Student: The target is rRNA small subunit methyltransferase H from Gammaproteobacteria: MMENYKHTTVLLDEAVNGLNIRPDGIYIDGTFGRGGHSRLILSRLGAEGRLLAIDRDPQAIAVAQTIDDPRFSIVHGPFSQLAEYVGERNLTGKIDGILLESRRLFPAA

The starting binder is a nanobody: QLQLVESGGGLVQAGGSMRLSCAASRNIVDYVVGWHRQAPGKQRELVAKILNTSTDYADSVKGRFTISRDNTKNTVYLQMNSLKVEDTAVYYCAAWKITEFGPYWGQGTQVTVSS

How does it sit on the target?

Tutor: The structures and binding effects, however believable, are all computed rather than measured. Numbering runs sequentially along each chain, not by an antibody scheme.

Most contact comes from the binder's CDR3 loop. Its Trp96 lies against target Asp69 and Pro70, and its Pro103 also meets Pro70. Binder Ile98 sits between a helix and a strand, while binder Phe101 covers a patch around target Leu52. The backbone of binder Gly102 hydrogen-bonds to target Arg50, and Lys49 in CDR2 forms a salt bridge with target Asp68.

Student: The first trial changes binder glutamate 100, which only grazes target Ser73, to lysine. Is the predicted effect on affinity positive, negative, or null?

Tutor: Negative, and the variant has no reliable pose. So faint a contact doesn't explain the loss, though a positive charge may be unwelcome near target Arg50 and Arg89. The starting design remains the parent sequence, the best so far, on which the next edit is made.

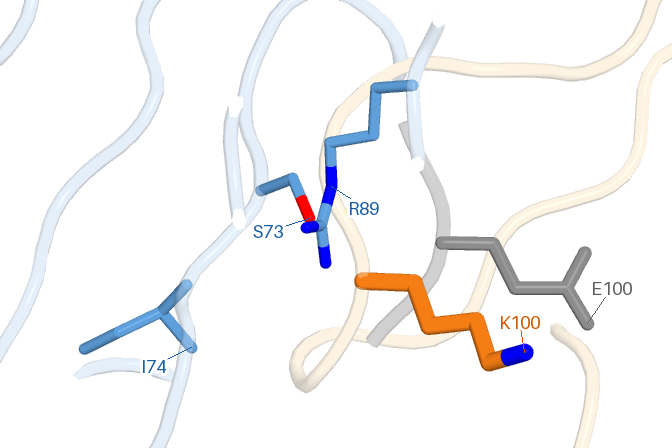
Binder glutamate 100 to lysine, with the old side chain gray, the new one orange, and target Ser73, Ile74 and Arg89 blue. These views use one predicted model apiece and draw its polar contacts as dashes; the description keeps to bonds found in a majority of the models.

Student: Valine 32 in CDR1 just brushes target Asp68. Does predicted binding rise after changing it to glutamate?

Tutor: No, it falls, and the binder can't be placed with confidence. The new carboxylate probably repels that of Asp68.

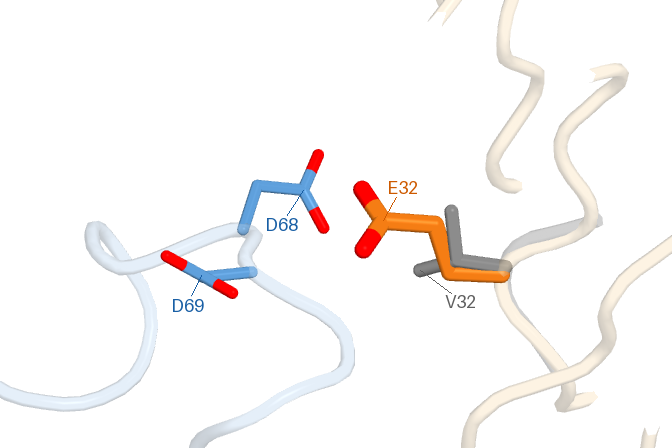
Binder valine 32 to glutamate, laid onto the earlier design's pose, with target Asp68 and Asp69.

Student: Binder Ile98 touches target Ala64, Gln65, Phe72 and Ile74, and shares a backbone hydrogen bond with Ile74. Would changing isoleucine 98 to lysine cost the binder grip?

Tutor: Yes, its grip is expected to loosen. No trustworthy pose emerges, but a charged side chain likely suits this largely nonpolar hollow poorly.

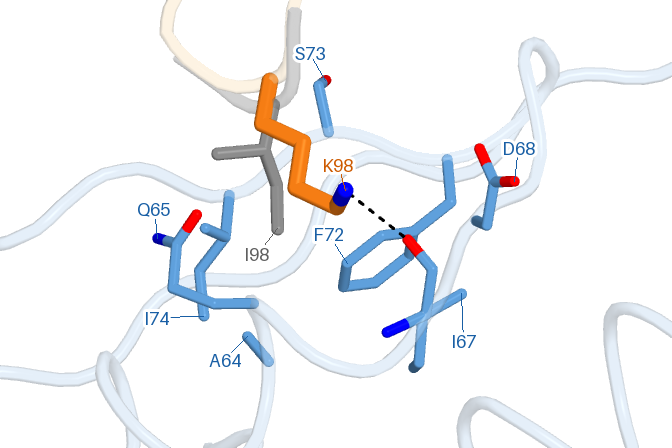
Binder isoleucine 98 to lysine, with target Ala64, Gln65, Phe72 and Ile74.

Student: Binder Phe101 rests on target Arg50, Leu52, Arg89 and Leu91. Briefly, phenylalanine 101 to tryptophan and binding?

Tutor: Improves it, in the prediction. Tryptophan keeps those contacts and reaches target Ile26 and Ser73, while the backbone of binder Glu100 gains a hydrogen bond to Ser73. The larger ring probably covers this patch of aliphatic side chains and arginines more fully. Trp101 joins the parent sequence.

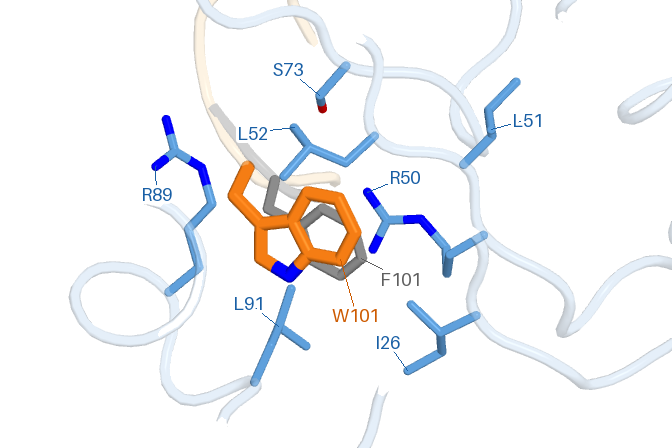
Binder phenylalanine 101 to tryptophan, with target Ile26, Arg50, Leu52, Ser73, Arg89 and Leu91.

Student: Binder Pro103 leans on target Pro70. Is the effect of proline 103 to glutamine positive, negative, or null?

Tutor: Strongly negative for predicted affinity, with no dependable pose. Proline restricts the backbone and offers a compact nonpolar ring, so flexible glutamine may sacrifice both loop shape and fit.

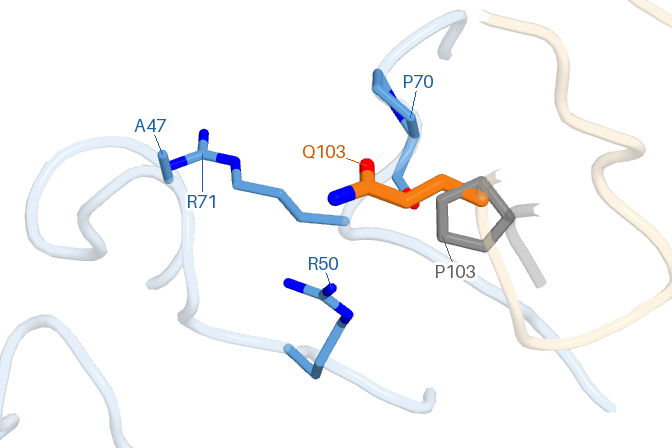
Binder proline 103 to glutamine, with target Ala47, Arg50, Pro70 and Arg71.

Student: At that same contact with target Pro70, does binding rise after proline 103 to arginine?

Tutor: No, it is predicted to fall steeply. The placement is again uncertain. Arginine is also long and flexible, so it may share glutamine's drawbacks.

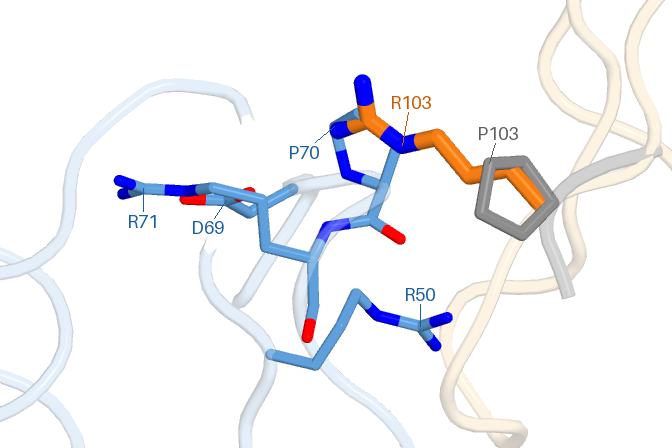
Binder proline 103 to arginine, laid onto the earlier design's pose, with target Arg50, Asp69, Pro70 and Arg71.

Student: The binder's Leu51, in CDR2, has no lasting contact with the target. With leucine 51 to arginine, would the binder lose grip?

Tutor: No, its modelled grip tightens. The arginine forms a salt bridge with target Asp68, already the partner of binder Lys49. Its length and charge likely let it use a polar surface that leucine cannot. Arg51 is carried forward with Trp101.

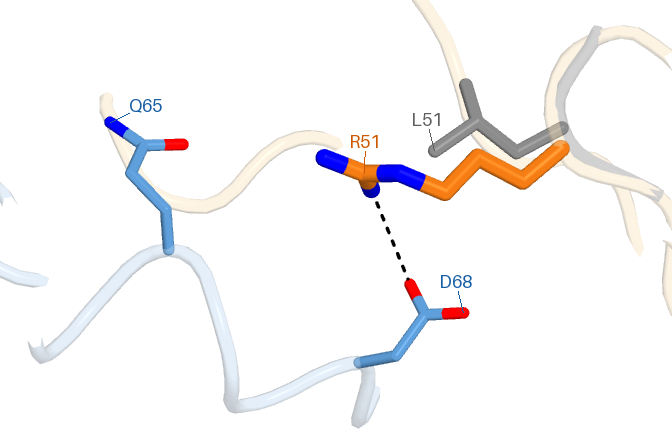
Binder leucine 51 to arginine, with target Gln65 and Asp68.

Student: In this new parent sequence, binder Pro103 still meets target Pro70. In brief, what does proline 103 to arginine do here?

Tutor: It greatly impairs predicted binding, and the pose shifts. Arg103 touches Pro70 and forms a salt bridge with target Asp68. The backbones of binder Ile98 and Thr99 gain hydrogen bonds to target Ser73, and binder Trp101 gains one to the backbone of target Leu51. But Asp68 loses its packing with binder Val32, its backbone hydrogen bond with binder Lys49 and its salt bridge with binder Arg51. The new contacts seem to displace a better arrangement.

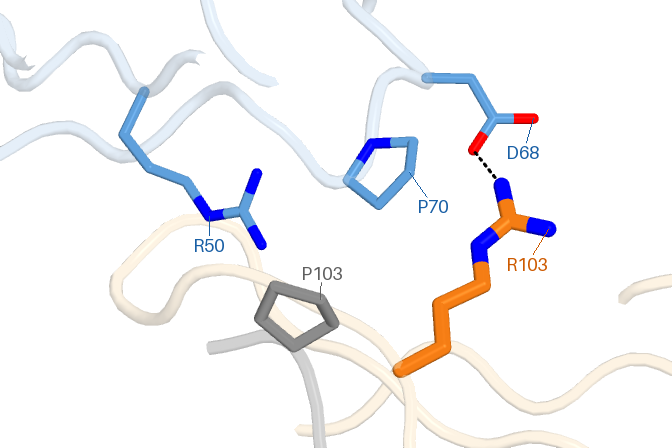
Binder proline 103 to arginine, with target Arg50, Asp68 and Pro70.

Student: What about binder proline 103 to tryptophan, again beside target Pro70: positive, negative, or null?

Tutor: Negative, with a large drop in computed affinity. Tryptophan lies against target Arg50 and Pro70. Binder Arg51 gains hydrogen bonds to target Gln65, and binder Trp96 meets target Asp68, yet the backbone bond from binder Gly102 to Arg50 disappears. Bulk apparently can't replace the loop geometry that proline supports.

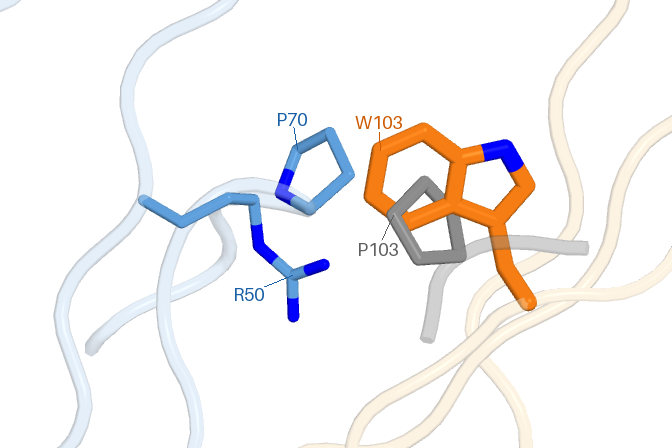
Binder proline 103 to tryptophan, with target Arg50 and Pro70.

Student: Binder Ile98 still sits among target Ala64, Gln65, Phe72 and Ile74. Does binding rise after isoleucine 98 to lysine in the present parent sequence?

Tutor: No, the prediction has it falling sharply. Lysine keeps the backbone bond to Ile74, and adds a salt bridge with target Asp68 and a hydrogen bond to the backbone of target Ile67. Binder Trp101 also reaches target Leu51. However, the packing against Ile74 is gone. That loss, and the cost of stripping water from a charge, probably outweigh the new bonds.

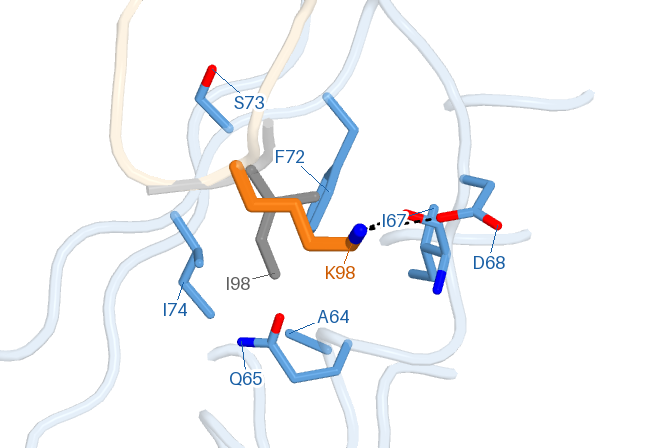
Binder isoleucine 98 to lysine, with target Ala64, Gln65, Ile67, Asp68, Phe72 and Ile74.

Student: Binder Trp96 covers target Asp69 and Pro70. Would the tryptophan 96 to arginine variant lose grip?

Tutor: Yes, its grip is expected to loosen greatly, and it has no convincing pose. Despite the acidic residues nearby, positive charge seems a poor substitute for a broad aromatic face against Pro70.

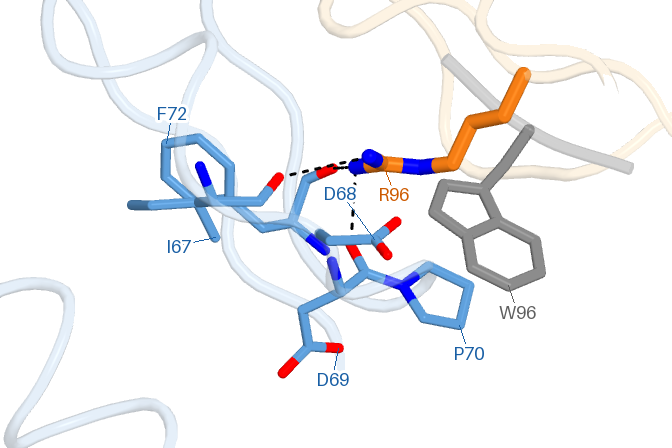
Binder tryptophan 96 to arginine, with target Ile67, Asp68, Asp69, Pro70 and Phe72.

Student: Briefly, at the same spot, tryptophan 96 to asparagine and binding?

Tutor: Impairs it severely, as modelled. Asparagine hardly reaches target Pro70, and target Asp68 loses its packing with binder Val32 and its backbone bond with binder Lys49. The large ring may both fill space and steady its neighbors.

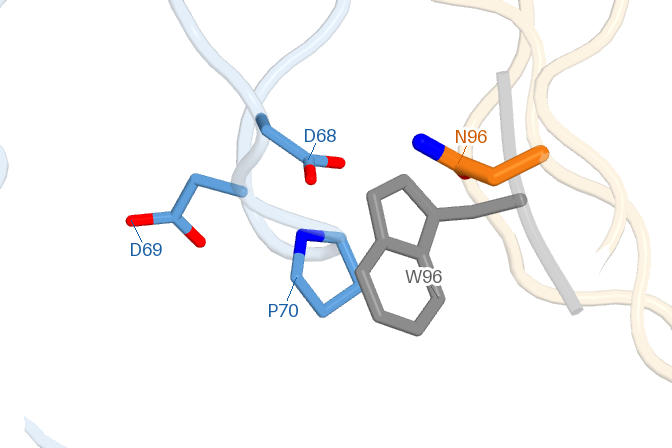
Binder tryptophan 96 to asparagine, with target Asp68, Asp69 and Pro70.

Student: Binder Val32 now rests against target Asp68. Is the effect of valine 32 to threonine positive, negative, or null?

Tutor: Positive for predicted affinity. Threonine keeps the packing and hydrogen-bonds to Asp68, to which binder Trp96 also gains a hydrogen bond. Binder Arg51 trades its Asp68 salt bridge for hydrogen bonds to the side chain and backbone of target Gln65. Threonine is shaped much like valine, so it likely supplies a hydroxyl without crowding. Thr32 enters the parent sequence.

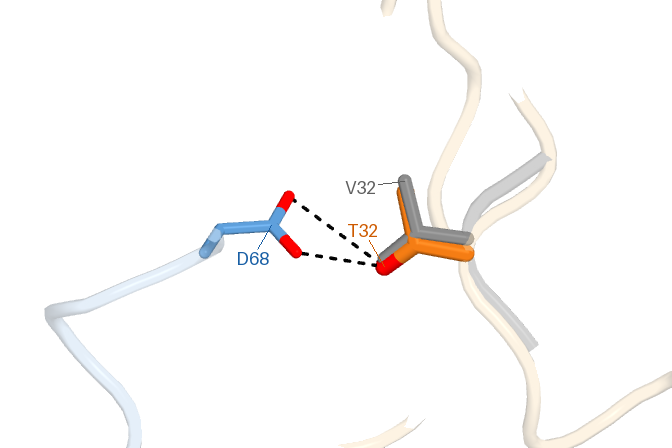
Binder valine 32 to threonine, with target Asp68.

Student: With binder Trp96 now bonded to target Asp68 as well as covering Asp69 and Pro70, does binding rise after tryptophan 96 to asparagine?

Tutor: No, computed binding again falls a long way. Asparagine makes no stable contact. Binder Thr32 stops packing against Asp68, binder Lys49 loses its bond to that residue's backbone, and a salt bridge between binder framework Arg44 and target Glu48 breaks. Such widespread losses suggest that the tryptophan helps seat the whole binder.

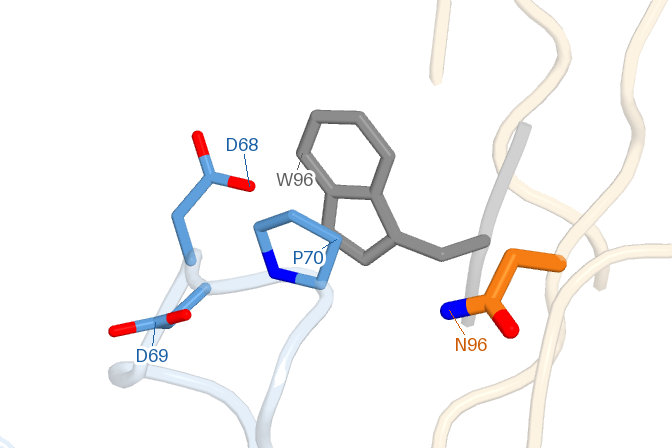
Binder tryptophan 96 to asparagine, beside target Asp68, Asp69 and Pro70.

Student: Binder Thr32 both touches and hydrogen-bonds to target Asp68. Would threonine 32 to histidine weaken the grip?

Tutor: Yes, the predicted grip loosens. Histidine still touches Asp68 but makes no hydrogen bond to it. Binder Lys49 loses its bond to the Asp68 backbone, and binder Arg51 loses those to target Gln65, although binder Trp96 gains packing against Asp68. The bulkier ring probably can't place a donor where threonine does.

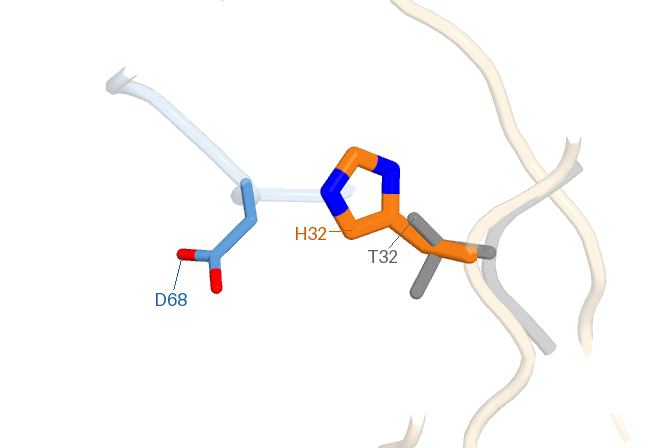
Binder threonine 32 to histidine, with target Asp68.

Student: Back at the contact with target Pro70, what does binder proline 103 to threonine do to binding, in short?

Tutor: Impairs it, by the prediction. Threonine stays against Pro70 and hydrogen-bonds to its backbone and to target Arg50, but binder Gly102 loses its backbone bond to Arg50. The drop is milder than with the larger replacements, perhaps because threonine is compact, though it still lacks proline's constraint.

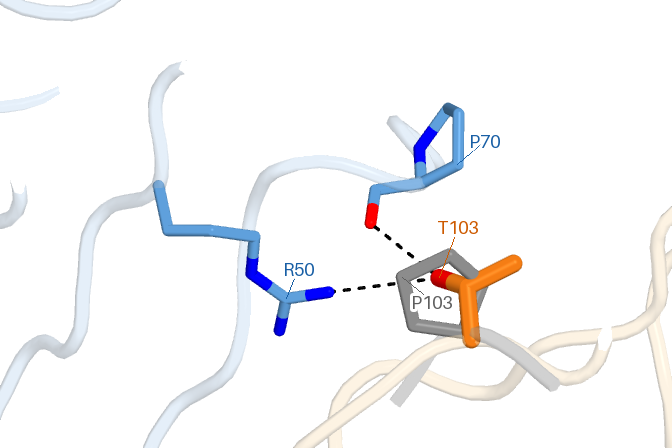
Binder proline 103 to threonine, with target Arg50 and Pro70.

Student: Which design ranks highest overall?

Tutor: The one combining valine 32 to threonine, leucine 51 to arginine and phenylalanine 101 to tryptophan. It is predicted to bind far better than the starting design, with moderate confidence in the modelled interface.

Its sequence is: QLQLVESGGGLVQAGGSMRLSCAASRNIVDYTVGWHRQAPGKQRELVAKIRNTSTDYADSVKGRFTISRDNTKNTVYLQMNSLKVEDTAVYYCAAWKITEWGPYWGQGTQVTVSS

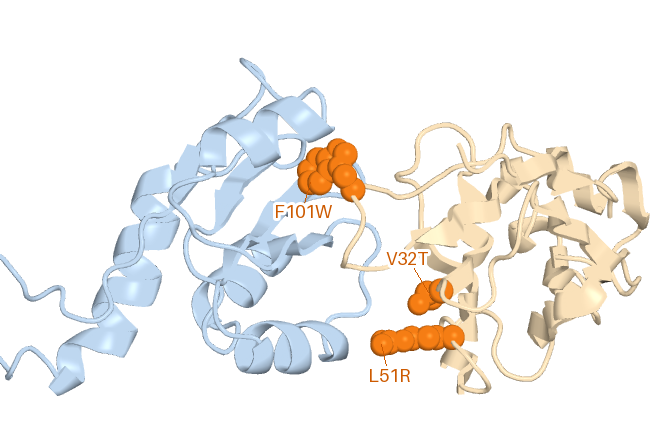
The whole final complex, with the target pale blue, the binder pale orange and the side chains that differ from the start as orange spheres.

Student: So what does this target want from a binder?

Tutor: The predictions favor a CDR3 anchored by nonpolar side chains. That means tryptophan at 96 and proline at 103 against target Pro70, isoleucine at 98 beside target Phe72 and Ile74, and tryptophan at 101 across the patch around target Ile26, Leu52 and Leu91. The loop's backbone adds hydrogen bonds to target Arg50, Ser73 and Ile74.

Around target Asp68 and Gln65, they favor well-placed donors and positive charge from the binder: a small hydroxyl at 32 and a long arginine at 51, alongside Lys49, which no trial varies.

They argue against an acid or a bulky ring at binder position 32, lysine at 98 or 100, and giving up Trp96 or Pro103. At 98 and 103, even replacements that add hydrogen bonds or salt bridges are predicted to bind less well, so preserving packing and loop shape appears to come first.